Editing a nanobody against a putative cupredoxin from Rosa chinensis

Starting nanobody (VHH): DVQLQASGGGSVQAGGSLRLSCVASQNVWDFLGVGWYRQVPGSQRERVALIAFDKTDYAGSVEGRFTISRDNAKNSIYLQMNNLKPEDSAVYYCRAYDGGDYWGQGTQVTVSS

Target, a putative rose cupredoxin or possibly one domain of it: MLSATEARKYRVGGDLGWTIPPSGAATYASWASKYTFKVDKDLLGFDFKAGKNDVIVVTKENFDICNTTKPLYQYKGPVFPRAAISGTYYLTFSFAGHCAKGQKVAIYFAP

Computed backbone of the complex, before any changes:
């Protein structure tokens, strides 16, 4: 779908995908550290089946304590978000217990 | 698809104020970024002010003078422009982003010295 022109699509978690990571809570942070993501160019790919998973955007505070009850936004189907504003975005799964078990990722998008 | 209608441009003298409005055909809170860009003839569009979730961003040249805001009930975003300068003269475009780019038609702002 995306042409080869500049936009790169990064599958969050690589081959693991979006799940409770068997290798522990640092999994997604380690994955994210491999790349530099740019605003208006790079896409994140969250590959999940609608109804069995989601992605929610949360504040840093709620990310740190895994409070998933007040998301800033919720993606209910497979999604390829890009950022328009530079900064760190905090993403997790809304189902109870998943954030605390490591299904969360902080992604910095550079200008 | 989202359709955006920008309005509120006009001519003012330096030091004056204008308020731009952009009405979206649907709720824009679901978007990864909404806001304002501007373009002078012969140049690329440049970012002026954006909102995404709990983040706002202003170009350095307008910080402290321009304020972006939103009204979810009216599907609208606004740009309050104070202490306008001749270099703020441009066509102002609203933008919404939801996997694709949606642009308003633009509204002309002209600031005379």

The starting design leans mostly on CDR2. Its F53 sits among the target's V57, L72, Y73 and Y89, with D54 alongside on target L72. Binder L50, K55 and D57 surround target I85, a loop residue, and K55 reaches on to the strand at G87 to Y89. From CDR1, D30 rests on target Y73, and L32 on Y75, P81 and R82. In CDR3, R95 forms a salt bridge with target D40 and Y97 hydrogen bonds to target R82.

Positions are numbered sequentially along each chain, not by an antibody scheme. All structures and binding changes here are computer predictions, with nothing measured at the bench. Each trial is compared with the baseline, meaning the best design so far.

1. L to I at position 50, with R to S at position 95, is predicted to be neutral. I50 still packs against target I85 but lets go of A84, and S95 has no lasting contact to replace the salt bridge with target D40. Giving up that ion pair at no apparent net cost suggests it contributes little. The starting design remains the baseline.

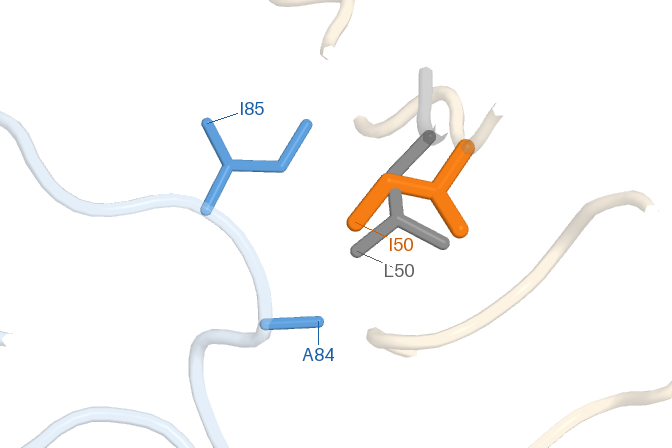
L to I at position 50 near target A84 and I85, with the old side chain gray, the new one orange and target residues blue. The close-ups each come from a single predicted structure, whose polar contacts are dashed; the text follows the consensus of the predictions, so the two can differ.

2. With L to F at position 50 and G to L at position 99, the design ranks about the same. F50 covers target A84 and I85 as leucine did. In CDR3, where glycine only grazed target R82, L99 lies against V79 and P81, and framework R47 gains a hydrogen bond to the target's A84 backbone. The extra contacts bring no predicted advantage, and neither edit is kept.

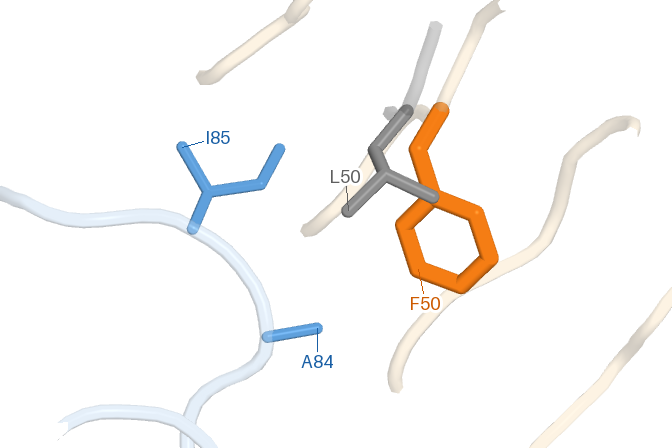
L to F at position 50, beside target A84 and I85.

3. L to Y at position 50 plus D to S at position 54 ranks far worse. The contacts explain little: Y50 still lies on target A84 and I85, and S54 on L72, although binder Y97 comes off target R82. Since phenylalanine looked tolerable at 50, the cost may lie in tyrosine's hydroxyl or in the loss of the aspartate.

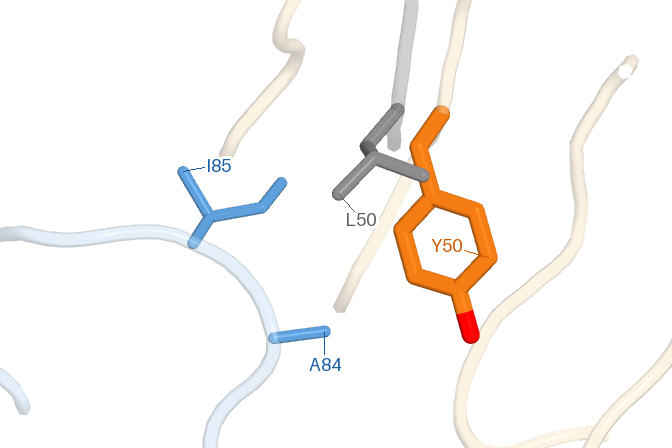
L to Y at position 50, shown with target A84 and I85.

4. K to H at position 55 and Y to E at position 97 are together expected to hurt badly. No reliable binding arrangement emerges, so there are no new contacts to inspect. K55 had run along target I85, G87 and Y89 and hydrogen bonded to the T88 backbone, a span histidine may be too short for. The same design also loses the aromatic ring that lay on target R82.

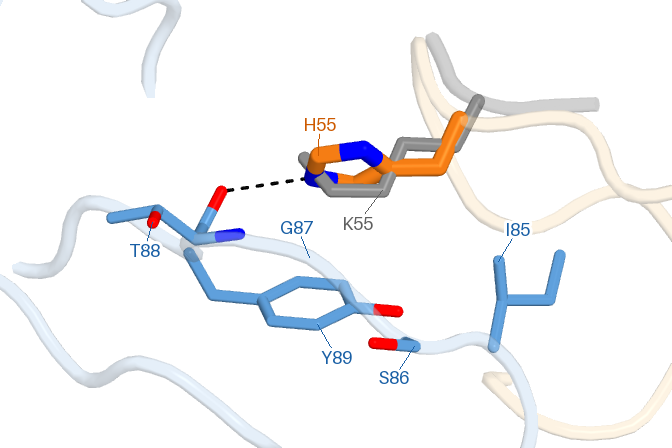
K to H at position 55, with the target stretch from I85 to Y89.

5. Changing A to G at position 52 and T to N at position 56 is predicted to be strongly deleterious, and the nanobody's placement becomes uncertain. Both original residues merely brushed target I85, and A52 also Y89, so direct contacts hardly account for it. Glycine adds flexibility and asparagine lacks threonine's β-branching, so the pair may unsettle the shape of CDR2.

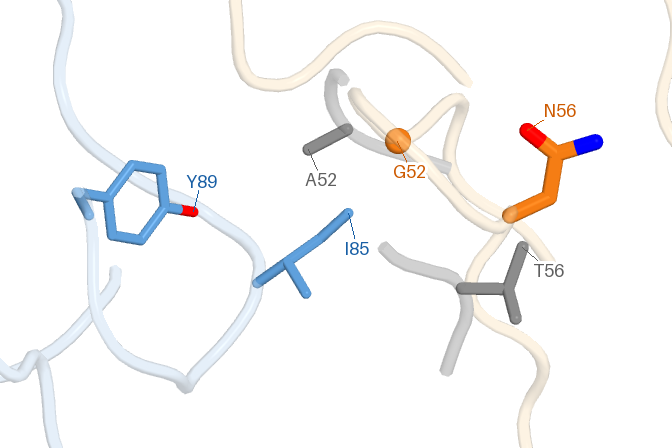
A to G at position 52 and T to N at position 56, near target I85 and Y89.

6. I to V at position 51, with F to L at position 53, leaves the ranking essentially unchanged. Position 51 remains only marginally in touch with target I85. L53 reaches the same target V57, L72, Y73 and Y89 that phenylalanine did, which suggests this patch accepts a sizeable nonpolar side chain with or without a ring. The baseline stays.

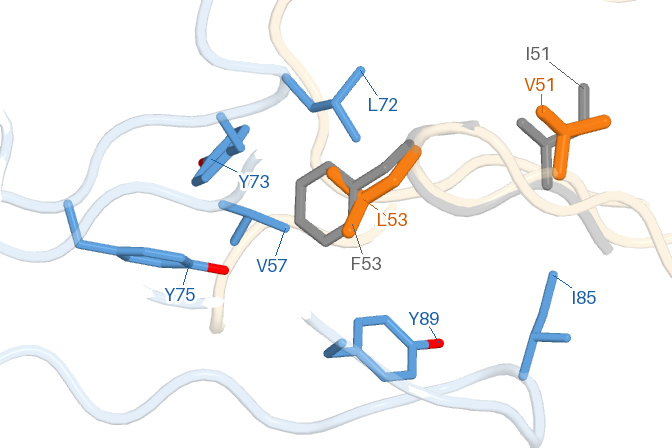
F to L at position 53 and I to V at position 51, among target V57, L72, Y73, I85 and Y89.

7. The pair D to W at position 54 and K to L at position 55 ranks much worse and yields no trustworthy complex. Tryptophan puts a large ring where a small acid met target L72. Leucine has neither lysine's reach along the target strand nor a side-chain donor for the T88 backbone. Either change could be responsible.

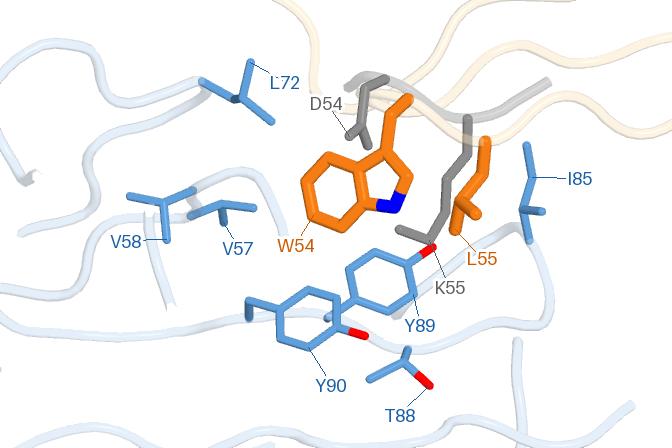
K to L at position 55 and D to W at position 54, with target L72, I85, T88 and Y89.

8. A to E at position 52, with K to R at position 55, is predicted to be beneficial and becomes the baseline. Where alanine hardly reached the target, E52 packs on I85 and Y89 and hydrogen bonds to the Y89 side chain and the backbone of A84 and I85. A carboxylate is a good acceptor for backbone NH groups and a tyrosine hydroxyl. R55 keeps target I85 and the T88 backbone bond but leaves G87 and Y89.

The nanobody also shifts: its R47 bonds to the target's A84 backbone, L32 replaces D30 on target Y73, and Y97 moves its packing from target R82 to A84. The glutamate looks the likelier source of the gain, though it is not tested alone.

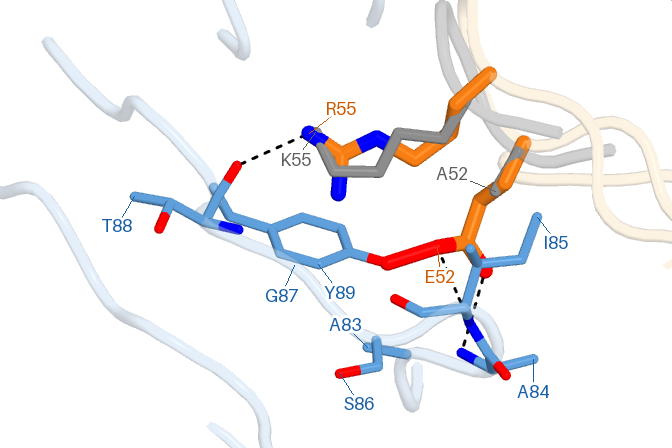
K to R at position 55 and A to E at position 52, along target A83 to Y89.

9. F to N at position 31 and D to S at position 54 are expected to hurt a great deal. Position 31 only skims target Y73 before the edit, and Y73 and Y75 after it, while S54 largely withdraws from target L72. Binder L32 loses target Y73, and R47 loses its backbone bond. Binder R95 pairs with target D40 but also comes near the like-charged R82. The edits may be disturbing how the loops seat.

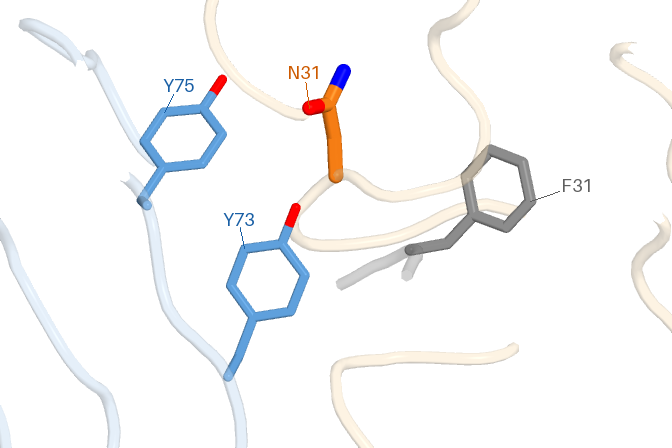
F to N at position 31, next to target Y73 and Y75.

10. Combining F to Y at position 53 with D to S at position 54 ranks worse. Y53 keeps target V57, L72 and Y89 and adds Y73, but S54 again has little hold on L72. Binder R55 trades its bond to the target's T88 backbone for one to Y89. Serine at 54 recurs in poorer designs, which makes it a suspect, although a hydroxyl at 53 may also fit the nonpolar patch badly.

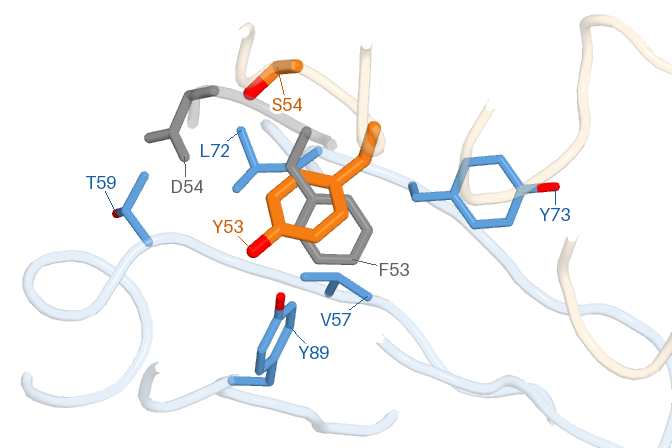
F to Y at position 53 and D to S at position 54, with target V57, L72, Y73 and Y89.

11. E to W at position 52, with D to V at position 98, is predicted to be highly deleterious. W52 spreads across target R82 to I85 and Y89 but makes none of glutamate's hydrogen bonds. V98 gives up the aspartate's faint contacts with target Y73, P81 and R82. Wider coverage probably cannot compensate for leaving the target's backbone groups without a partner.

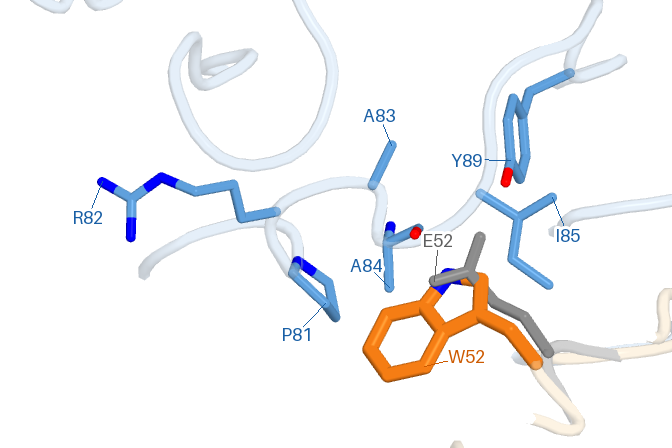
E to W at position 52, against target P81 to I85 and Y89.

12. The design with L to F at position 50 and D to E at position 54 ranks far below the baseline. F50 adds target A84 to I85, and E54 still sits on target L72, so no lost contact explains the drop. Phenylalanine looked harmless in trial 2, so position 54 may need aspartate's short length as well as its charge. Alternatively, a ring at 50 may fit less well now that E52 is present.

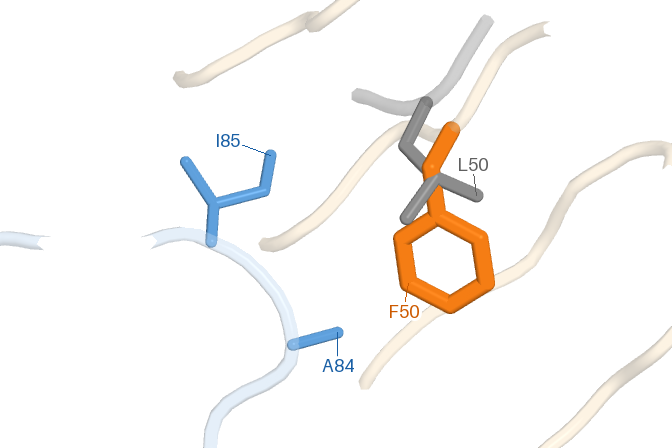
L to F at position 50, with target A84 and I85.

13. F to S at position 31 plus E to K at position 52 ranks far worse, with no dependable model of the complex. Lysine puts a positively charged donor where glutamate bonded to the target's A84 and I85 backbone and to Y89, a plausible mismatch. Removing the F31 ring, which only grazed target Y73, could also matter through the shape of CDR1.

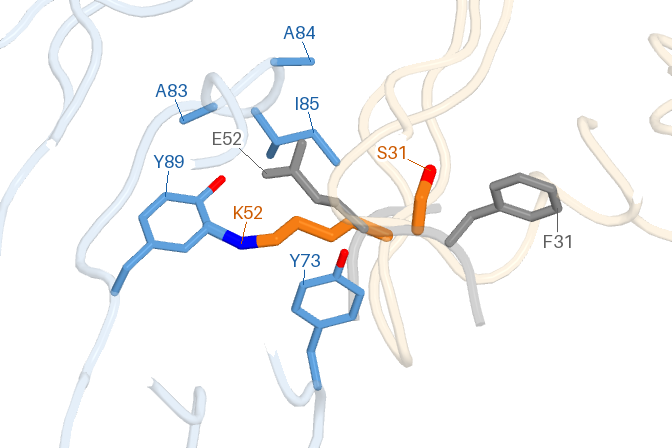
E to K at position 52 and F to S at position 31, with target Y73, A84, I85 and Y89.

14. D to L at position 57 and D to N at position 98 come out neutral in the prediction. L57 packs on target I85 just as the aspartate did. N98 goes from glancing contacts to a hydrogen bond with target Y73, made through its backbone and so not special to asparagine. Neither negative charge appears essential, and the baseline is unchanged.

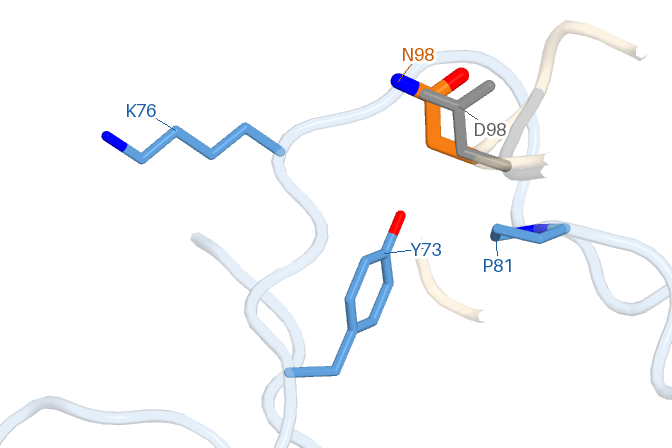
D to N at position 98, near target Y73, K76 and P81.

15. F to H at position 31, with L to I at position 32, is expected to hurt. H31 gains a hydrogen bond to target Y73, but I32, branched closer to the backbone, loses leucine's packing on that ring and keeps only P81. Binder R47 drops its bond to target A84, and R95 again approaches both target D40 and R82. The new polar contact seems not to make up for the altered seating.

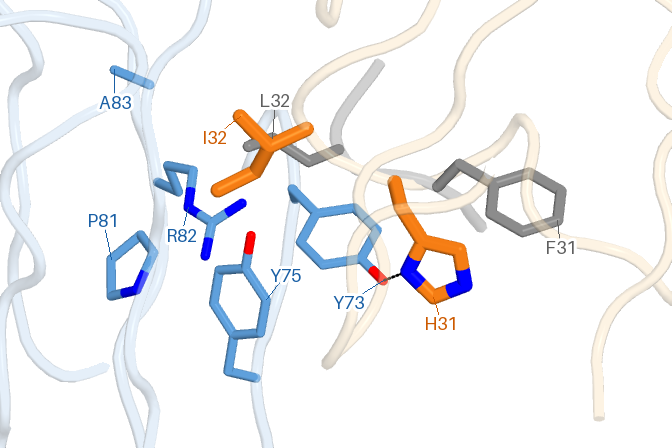
L to I at position 32 and F to H at position 31, with target Y73, Y75 and P81.

16. Making both L to F at position 50 and I to F at position 51 is predicted to be very deleterious. F50 ends up on target A84 and off I85, while F51 has no more contact with I85 than isoleucine had. Position 51 usually points into a nanobody's core, so a ring there may distort the base of CDR2 and pull its neighbor out of place.

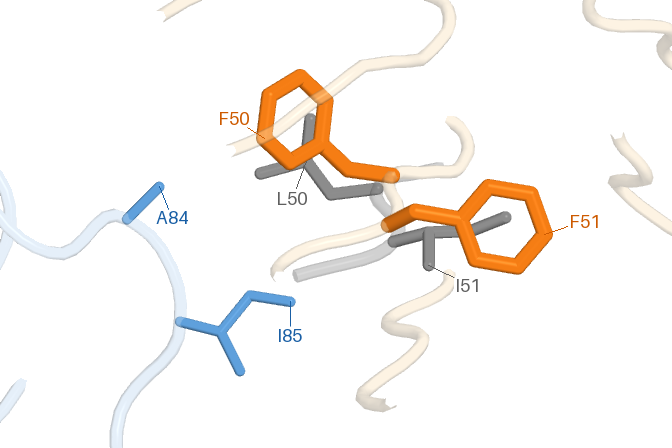
L to F at position 50 and I to F at position 51, near target A84 and I85.

17. L to G at position 50 together with R to L at position 55 ranks worse. Without a side chain, G50 scarcely meets target I85. L55 still packs on I85 but cannot hydrogen bond to the target's T88 backbone. Both losses could contribute. Leucine at 55 still allows a complex to be modelled here, hinting that tryptophan added to the trouble in trial 7.

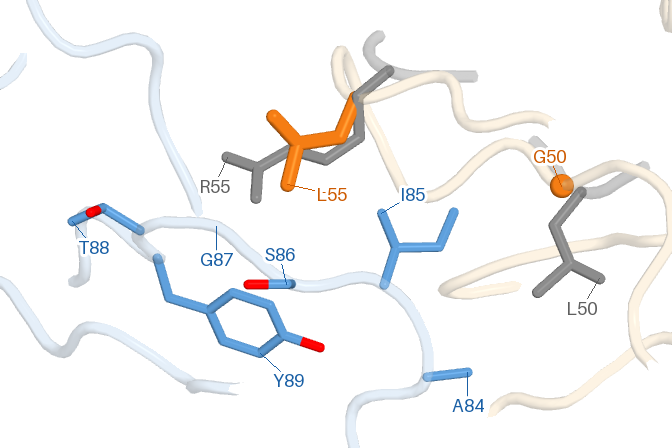
R to L at position 55 and L to G at position 50, along target A84 to Y89.

18. E to M at position 52 and D to L at position 98 are expected to hurt severely. Methionine is close to glutamate in size and lies on target A83, A84, I85 and Y89, yet the hydrogen bonds are gone. L98 only brushes target Y73. As in trial 11, this points to glutamate's polar end, with the caveat that both trials also put a nonpolar residue at 98.

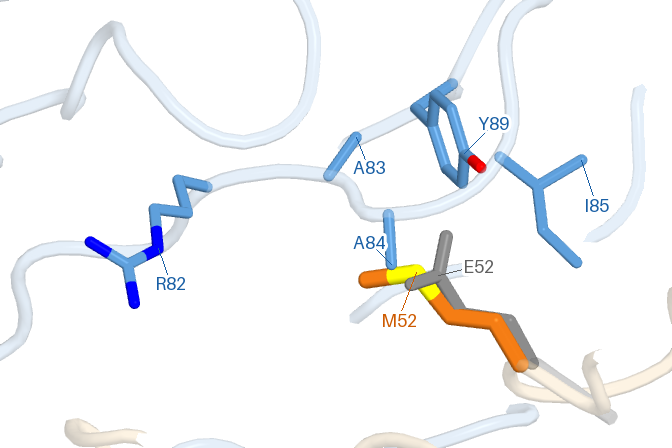
E to M at position 52, beside target R82 to I85 and Y89.

19. R to K at position 55, with T to I at position 56, ranks better and becomes the baseline. The restored lysine again lies along target G87 and Y89 while keeping I85 and the T88 backbone bond, so its slimmer tip may suit the strand better than arginine's. I56, like threonine, is β-branched and hardly meets target I85, so any benefit from it is probably indirect. Binder E52 adds packing on target A83 and A84, and L32 on Y75, while Y97 leaves A84.

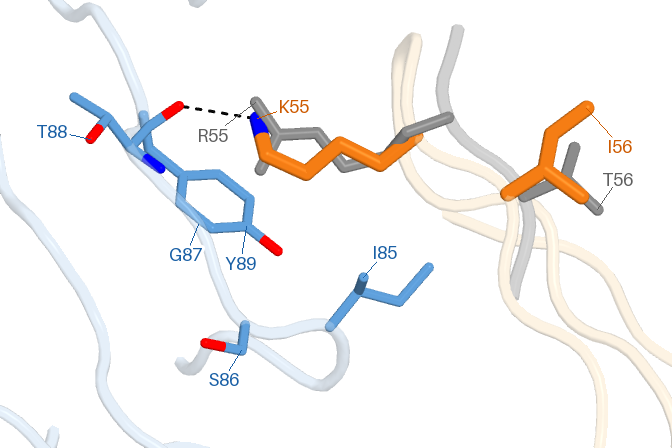
R to K at position 55 and T to I at position 56, with target I85 to Y89.

The design from trial 19 is the best overall. It ranks far better than the start and has a confidently predicted interface, yet differs only by A to E at position 52 and T to I at position 56.

Final nanobody: DVQLQASGGGSVQAGGSLRLSCVASQNVWDFLGVGWYRQVPGSQRERVALIEFDKIDYAGSVEGRFTISRDNAKNSIYLQMNNLKPEDSAVYYCRAYDGGDYWGQGTQVTVSS

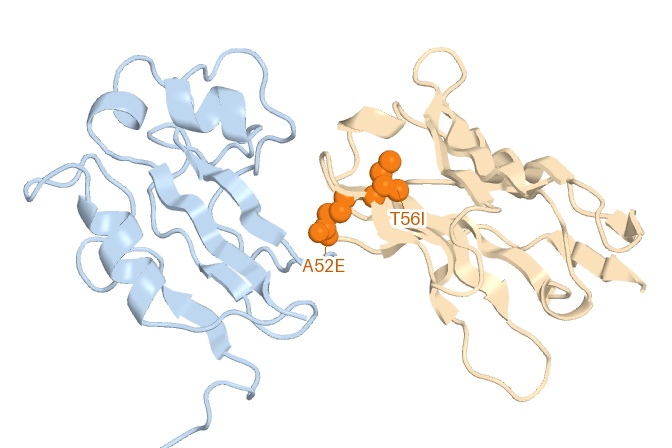
The whole final complex, with the target pale blue, the binder pale orange and the side chains that differ from the start as orange spheres.

For this target, the predictions favor an interface carried by CDR2. Since edits come in pairs, the preference at any one position is an inference. Binder position 52 does best with glutamate, bonding to the target's A84 and I85 backbone and to Y89. Position 55 favors a long, basic donor for the T88 backbone, with lysine in the best design. Position 53 suits phenylalanine or leucine in the patch formed by target V57, L72, Y73 and Y89, and position 50 a medium-sized nonpolar residue on target I85. Around these, the best design has binder L32 on the target's Y73 and Y75, framework R47 on the A84 backbone, and β-branched residues at 51 and 56.

The predictions argue against nonpolar or positive replacements for E52, a ring at 51, and stripping position 50 of its side chain. Binder D54 and F31 are also best left alone, since every design that changes either ranks worse despite their modest contacts. There appears to be more freedom at 57, 95 and 99. Extra nonpolar contact alone is not favored, particularly when it displaces a hydrogen bond to the target's backbone.